Side-chain variants of an antibody Fv against protein F1RD40

Target sequence (UniProt F1RD40): FNISVQSGYEAISQELCVVTCLKDLTSVVDIKTSSRPAMIGSLTDGSTETFWESGDEDKNKTKSITISCVKGINASYVSVHVDNSRDIGNKVTSMIFLCGKAVEDLCRIKQIDLDSRHMGWVTSELPGGDHHVIKIELKGPENTLRVRQVKVLGWKEGESIKIAGQISASVAQQKNCEA

Starting Fv: VH: QVQLVQSGAEVKKPGASVKVSCKASGYTFTSYDIHWVRQATGQGLEWMGWMNPYSGDTYYAQKFQGRVTMTRNTSISTAYMELSSLRSEDTAVYYCARDGDDYPYFDYWGQGTTVTVSS VL: QSVLTQPPSVSAAPGQKVTISCSGSSSNIYDEYVHWYQQLPGTAPKLLIYDNYKRPSGIPDRFSGSKSGTSATLGITGLQTGDEADYYCGTWDRSLSAGVVFGGGTKLTVL

Here is the predicted structure of the unmutated complex.
């Protein structure tokens, strides 16, 4: 049983004028944490062995990771890796995903609750439209919590424009279809 | 328009207490922490602590532990800082400042309240 | 006796560029976001730069911030007489008495 599959850099889906080309955009977005910004590298280093751990600068505010996209960057998914089975005193049991044009204009997209043994990726699809800020609010039963990776998947508008002139039911995704 | 308006200047004797008010407008008062920062004449800025207007929770800089109390009245969107056992070294301008969104930076400041401690 | 060290004064002519340094340690500038505040004579401080390099709405792009290791730098280009003020860096300090710390301030004179 075969279903057409689309991926970030390749894979041809047989769809008329609809091309999805998901790339890992994590290295081209701005990532801010509510605390311990020196540990942000642990979120983006590609390793689930390192972690960002929340710190005292959070005070009593919600712990969060905020992602800002420059113009022309279109985030389609955001994924967060946690490991409650290893991070026993630093568990994440709830994530709230928000997005908007600016930090002051965020709208709640969804909430995902995690059990106390969750290990792996938690992914939210982002709504279409002109959003530049993604915020992930994190909750857990302890004073601190840990996140081990963040990924942002999406596409860049400029690259899509380069192949916009190709129209065919069998055309590859826009970025991979350049002649 | 975010605004923080503080109470007027105070003259106090050593050993007395002073209570400075900071009335907030133009935003949801309980959504942002209020910090207090002082500045002696011709000197730099000195952080005193913060207060969460939603819960009333506080955190004081070690130098002021035992002498400072930060409170609020949410029904009138007003924060308060009280400093007791005043000394001449406490002569300063006292500012309230609003904490930014997720990390402590001060995006809006009150106009300052001059407190003079003299015998 | 500021935890963060700034030069006490800098000066330059109108139209020129100036930089103001802020030196800290592994418990503050290295680990934390750095912010900059402008204090015009007789006024309260005003946020100028936050999160190392970001400008709030209304702050022109001739003001810039950067950070390297345990040092942060405020840059001001196209100096105007209205820029004459005291400038403070500030950040969170994670040491024994965790809290906000400021530099001693830098007085900018526009000659």
């Amino acid at each position: 049983f075969n279903i057409s599959v689309q991926s970030g850099y390749e894979a041809i889906s047989q769809e008329l004028c609809v091309v999805t080309c998901l790339k890992d955009l994590t290295s081209v977005v701005d990532i801010k944490t509510s605390s311990r910004p020196a540990m942000i590298g642990s979120l983006t280093d590609g390793s689930t062995e390192t972690f960002w751990e929340s710190g005292d600068e959070d005070k009593n505010k919600t712990k969060s990771i905020t992602i800002s996209c420059v113009k022309g960057i279109n985030a389609s998914y955001v994924s967060v890796h946690v490991d409650n089975s290893r991070d026993i005193g630093n568990k994440v049991t709830s994530m709230i995903f928000l997005c908007g044009k600016a930090v002051e204009d965020l709208c709640r997209i969804k909430q995902i609750d995690l059990d106390s043994r969750h290990m792996g990726w938690v992914t939210s699809e982002l709504p279409g439209g002109d959003h530049h800020v993604i915020k992930i609010e994190l909750k857990g039963p302890e004073n601190t919590l840990r996140v081990r990776q963040v990924k942002v998947l999406g596409w860049k508008e400029g690259e899509s424009i380069k192949i916009a002139g190709q129209i065919s039911a069998s055309v590859a995704q826009q970025k991979n279809c350049e002649a | 328009q975010v605004q923080l308006v503080q109470s007027g200047a105070e003259v106090k004797k050593p050993g007395a207490s002073v209570k400075v008010s900071c009335k907030a407008s133009g935003y949801t008062f309980t959504s942002y922490d209020i910090h207090w920062v002082r500045q002696a004449t011709g000197q730099g800025l000195e952080w005193m602590g913060w207060m969460n207007p939603y819960s009333g929770d506080t955190y004081y800089a070690q130098k002021f532990q035992g002498r400072v109390t930060m409170t609020r009245n949410t029904s009138i969107s007003t924060a308060y800082m009280e400093l007791s056992s005043l000394r001449s070294e406490d002569t300063a301008v006292y500012y309230c400042a609003r904490d930014g969104d997720d990390y402590p930076y001060f995006d809006y400041w009150g106009q300052g309240t001059t407190v003079t401690v003299s015998s | 006796q500021s935890v963060l060290t700034q030069p006490p004064s800098v000066s330059a002519a109108p139209g020129q560029k100036v930089t103001i340094s802020c030196s800290g340690s592994s418990s503050n500038i290295y680990d934390e976001y750095v912010h900059w505040y402008q204090q015009l004579p007789g006024t309260a401080p005003k946020l100028l730069i936050y999160d190392n390099y970001k400008r709030p709405s209304g702050i022109p792009d001739r003001f810039s911030g950067s950070k390297s290791g345990t040092s942060a730098t405020l840059g001001i280009t196209g100096l105007q007489t209205g820029d004459e003020a005291d400038y403070y860096c500030g950040t969170w300090d994670r040491s024994l008495s965790a809290g906000v710390v400021f530099g001693g301030g830098t007085k900018l004179t526009v000659l």

The site combined strands bearing target D30, K32, S64 and K135 with a short helix at P37 and neighboring loops. Its charges were mixed, with acidic D56 and E57 lying near basic R36, K59 and K61. Residues are numbered sequentially along each chain, not by an antibody scheme. All structures and binding changes described here were computational predictions, not experimental observations. Each mutant was compared with the baseline, the best design up to that point.

1. Light-chain E to Q at position 32 was predicted to be deleterious. In CDR-L1, the glutamate had sat close to the like charge of target E57. The amide removed that charge, yet the mutant could not be placed reliably on the target, so no contacts explained the loss.

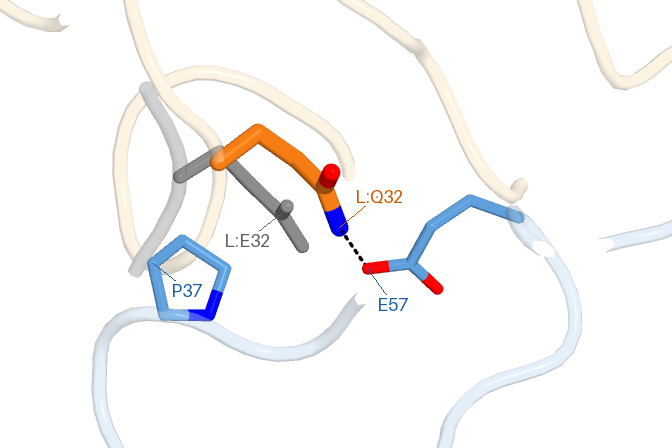
Light-chain E to Q at position 32, with the old side chain gray, the new one orange, and target P37 and E57 blue. Dashes in these pictures mark polar contacts in a single prediction; a bond that most other predictions lack is treated as absent in the text.

2. Computed binding went down sharply with light-chain D to E at position 51. This CDR-L2 aspartate had rested against target K32 and formed a salt bridge with it, whereas the mutant's binding mode was uncertain. Since the charge was conserved, the extra methylene probably fitted poorly.

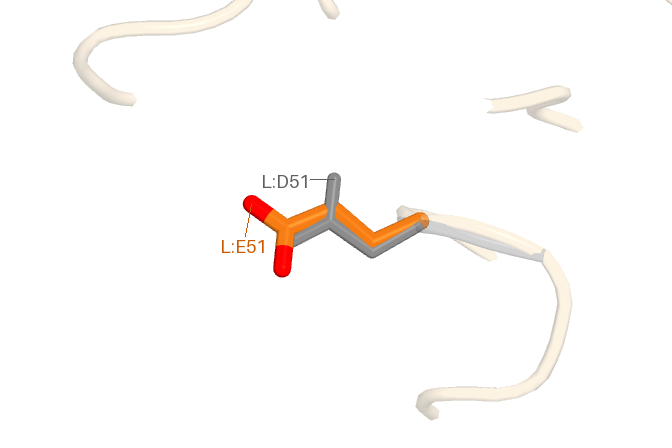
Light-chain D to E at position 51, with the old binder overlaid on the new pose and no target residue near enough to draw.

3. Light-chain E to K at position 32 was expected to enhance affinity, and the mutant became the baseline. The lysine lay against target E57 and formed salt bridges with both D56 and E57, while heavy-chain Y103 gained a hydrogen bond to E57. Given the glutamine result, the benefit seemed to require an attractive partner for this acidic loop, beyond mere relief of repulsion.

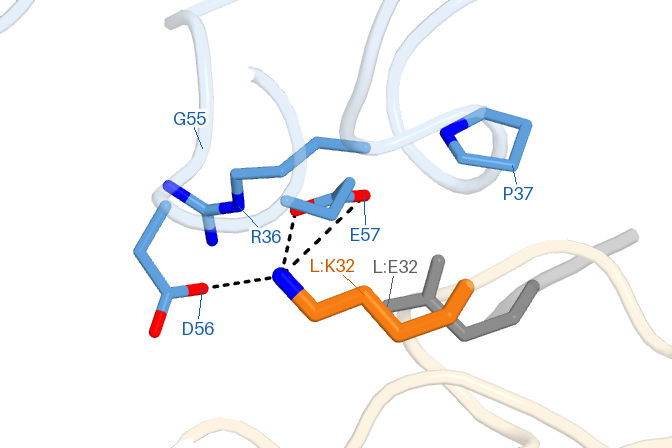
Light-chain E to K at position 32, with target R36, P37, G55, D56 and E57.

4. Heavy-chain Y to N at position 103 was predicted to be neutral and was not retained. The CDR-H3 tyrosine had contacted target S34, S35 and E57, hydrogen-bonding to the last; asparagine only grazed target K32 and S34. New packing by heavy-chain D102 and light-chain Y33 may have compensated.

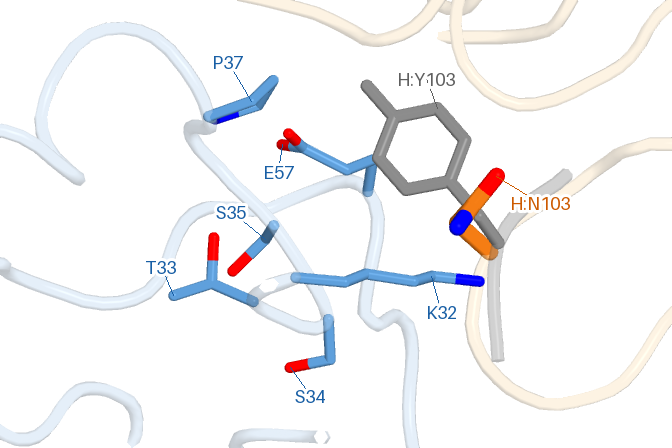
Heavy-chain Y to N at position 103, with target K32, S34, S35 and E57.

5. For heavy-chain W to F at position 50, the predicted effect was strongly negative. The CDR-H2 indole had lain against target K59 and N60. The smaller ring may have covered this stretch inadequately with no polar interaction in return, although the mutant gave no dependable structure to check.

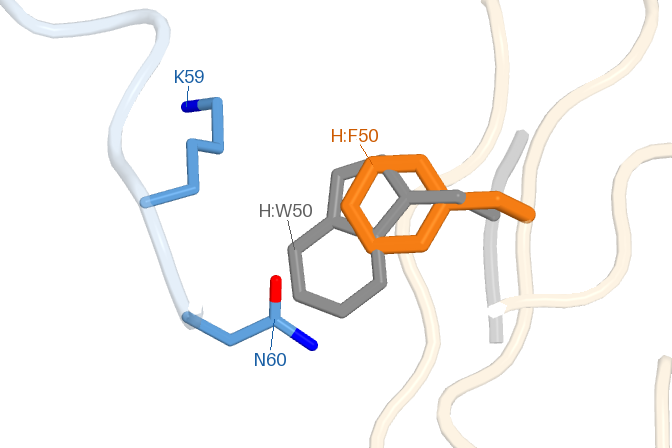
Heavy-chain W to F at position 50, with target K59 and N60.

6. Light-chain R to N at position 94 was disfavored by the calculation. In the baseline this CDR-L3 arginine only brushed target D56, as did the asparagine. The cost may have been indirect, since heavy-chain D33 and W50 lost their contacts with target K59, amid other rearrangements.

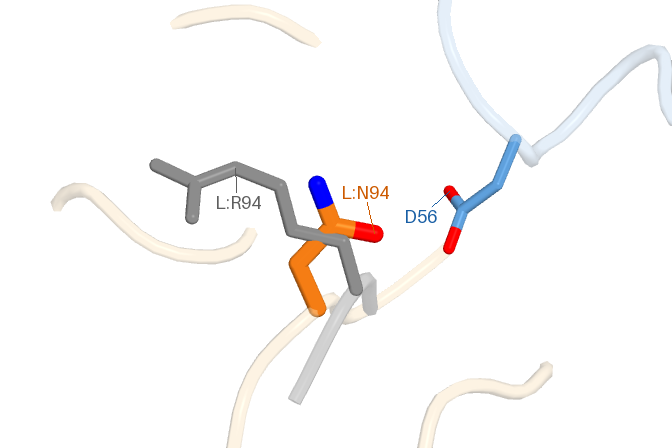
Light-chain R to N at position 94, with target D56.

7. With light-chain R to S at position 94, computed binding went up, and the edit was carried forward. Serine turned the marginal contact with target D56 into a hydrogen bond, although light-chain K32 lost its salt bridge to that residue. A small hydroxyl apparently met the carboxylate better than either longer side chain.

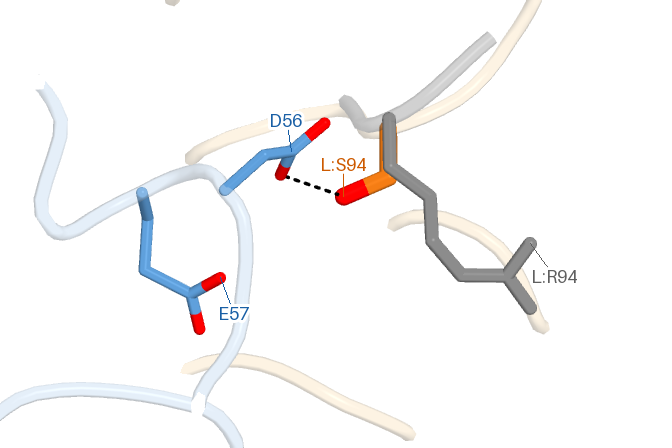
Light-chain R to S at position 94, with target D56 and E57.

8. Heavy-chain D to Y at position 101 was predicted to be beneficial and entered the baseline. This CDR-H3 position kept its backbone hydrogen bond with target K61, and the ring added packing against target V103. An aromatic face plausibly suited the nonpolar valine better than a carboxylate did. Light-chain K32 also recovered its salt bridge with target D56.

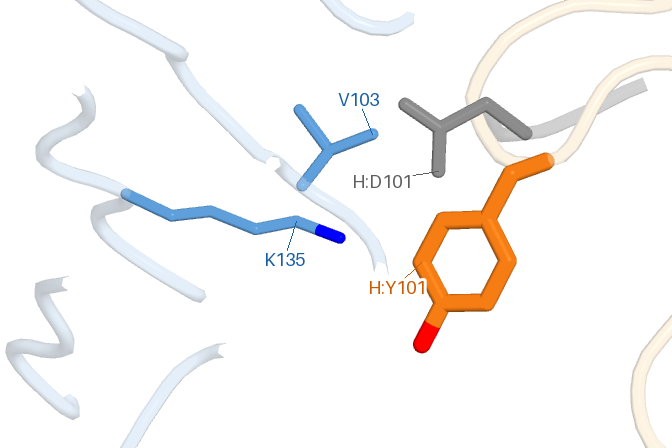
Heavy-chain D to Y at position 101, with target V103 and K135.

9. Heavy-chain W to E at position 50 was expected to reduce affinity slightly. Glutamate kept the packing against target K59, gave up that against N60, and formed salt bridges with K59 and K61. Nearby, heavy-chain D33 lost its bridge to K59, and heavy-chain N52 and D57 their hydrogen bonds to N60. Charge pairing seemed to repay much of the loss of the indole, as phenylalanine could not.

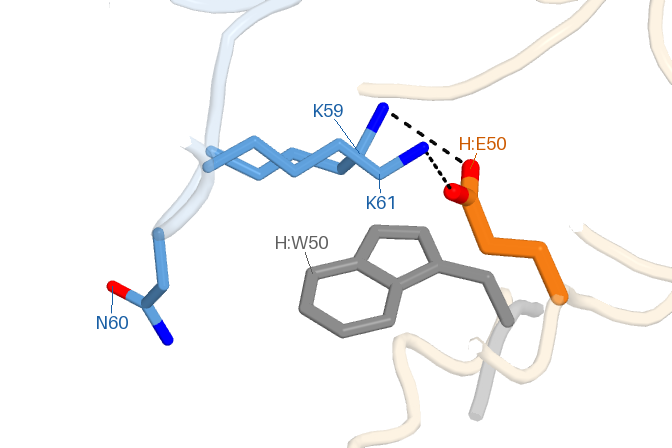
Heavy-chain W to E at position 50, with target K59, N60 and K61.

10. The predicted effect of heavy-chain N to T at position 52 was negative. The CDR-H2 asparagine had hydrogen-bonded to target N60, while threonine found no lasting partner. Heavy-chain W50 and D57 also lost contact with N60, suggesting that the amide had supported a small network that the shorter, branched side chain could not maintain.

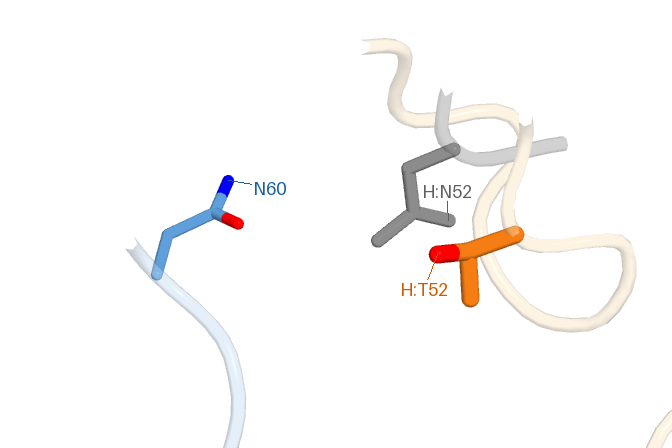
Heavy-chain N to T at position 52, with target N60.

11. Heavy-chain D to M at position 99 was favored by the calculation and was kept. The CDR-H3 aspartate had formed salt bridges with target K59 and K61, but methionine scarcely reached K61. Heavy-chain W50 shifted from target K59 and N60 to K61, and heavy-chain Y101 gained packing and a backbone hydrogen bond with target K32. Methionine's own contacts did not explain the gain, which may have come from this resettling or from no longer having to desolvate a carboxylate.

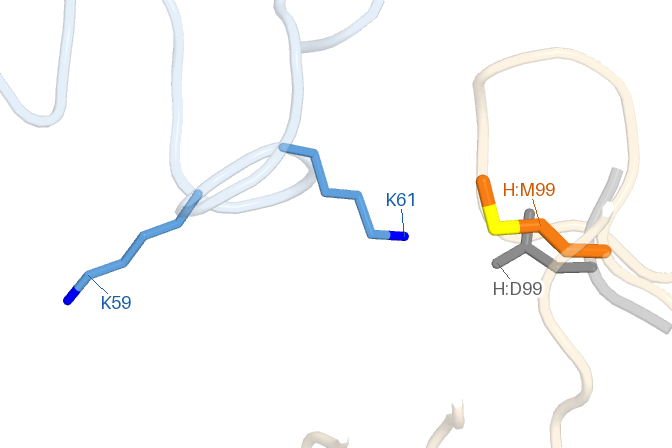
Heavy-chain D to M at position 99, with target K59 and K61.

12. Light-chain A to K at position 98 left computed binding essentially unchanged, and the baseline stood. Where the CDR-L3 alanine had hardly met target D56, lysine packed against it and formed a salt bridge. That gain was perhaps offset as light-chain K32 approached the like charge of target R36 and heavy-chain Y101 lost its packing with target K32.

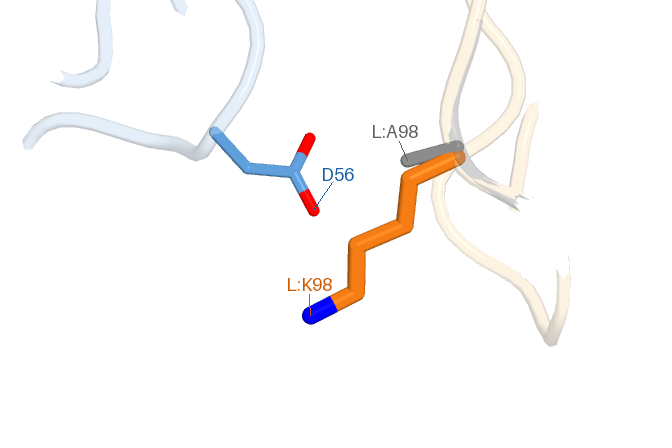
Light-chain A to K at position 98, with target D56.

13. Light-chain D to Q at position 51 was predicted to be highly deleterious. The edit removed the charge that had paired with target K32, and no trustworthy complex emerged. Together with the glutamate result, this implied a need for a short side chain, most likely an acidic one.

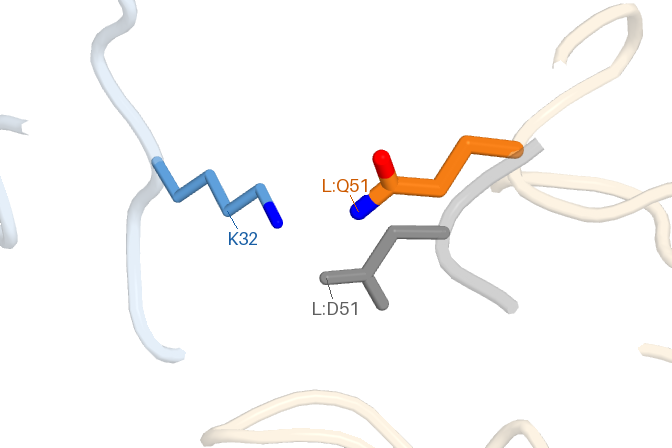
Light-chain D to Q at position 51, with target K32.

14. Light-chain K to R at position 32 was expected to reduce affinity. The lysine by then simply lay against target E57; arginine added salt bridges with D56 and E57 but came near target R36. Heavy-chain Y101 meanwhile traded contacts with target K32 and T66 for others with L106 and K135. Repulsion from R36, or this displacement, may have outweighed the new ion pairs.

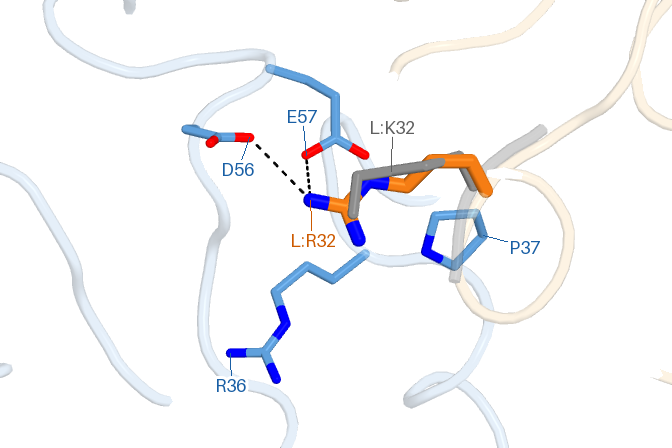
Light-chain K to R at position 32, with target R36, P37, D56 and E57.

The best design overall was mutant 11, predicted to bind far better than the start. It carried light-chain E to K at position 32 and R to S at position 94, with heavy-chain D to M at position 99 and D to Y at position 101.

Final Fv: VH: QVQLVQSGAEVKKPGASVKVSCKASGYTFTSYDIHWVRQATGQGLEWMGWMNPYSGDTYYAQKFQGRVTMTRNTSISTAYMELSSLRSEDTAVYYCARMGYDYPYFDYWGQGTTVTVSS VL: QSVLTQPPSVSAAPGQKVTISCSGSSSNIYDKYVHWYQQLPGTAPKLLIYDNYKRPSGIPDRFSGSKSGTSATLGITGLQTGDEADYYCGTWDSSLSAGVVFGGGTKLTVL

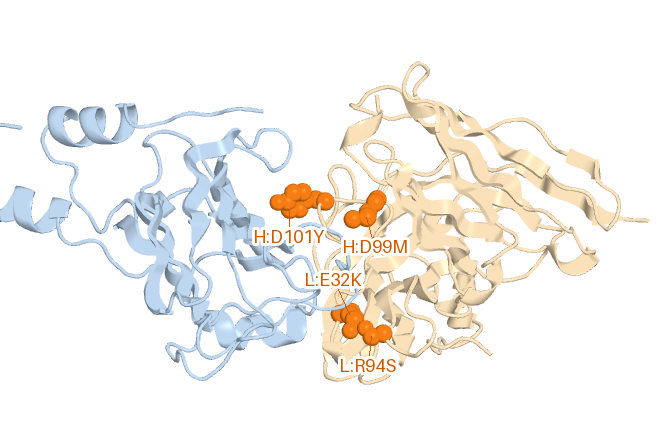
The final complex, with the target pale blue, the binder pale orange and the side chains that differ from the start as orange spheres.

In the light chain, the predictions favored a short acid at position 51 facing target K32, lysine at position 32 beside target E57, and a small hydrogen-bond donor at position 94 for target D56. In the heavy chain, they favored tryptophan at position 50 and asparagine at 52 near target K59 to K61, methionine over aspartate at 99, and a tyrosine at 101 spanning target K32, T66, V103 and K135.

Several unedited residues also carried the modelled interface, though their importance went untested. Heavy-chain D33 and D102 paired with target K61 and K135, respectively. Light-chain Y53 and K54 held target D30, light-chain Y33 lay against target K32 and P37, and light-chain W92 covered the acidic loop.

The calculation disfavored lengthening light-chain D51, placing glutamate, glutamine or arginine at light-chain position 32, and using asparagine at light-chain position 94. It also disfavored threonine at heavy-chain position 52 and, especially, phenylalanine at heavy-chain position 50. Conservative edits were often costly in these predictions, and extra salt bridges did not reliably raise computed binding.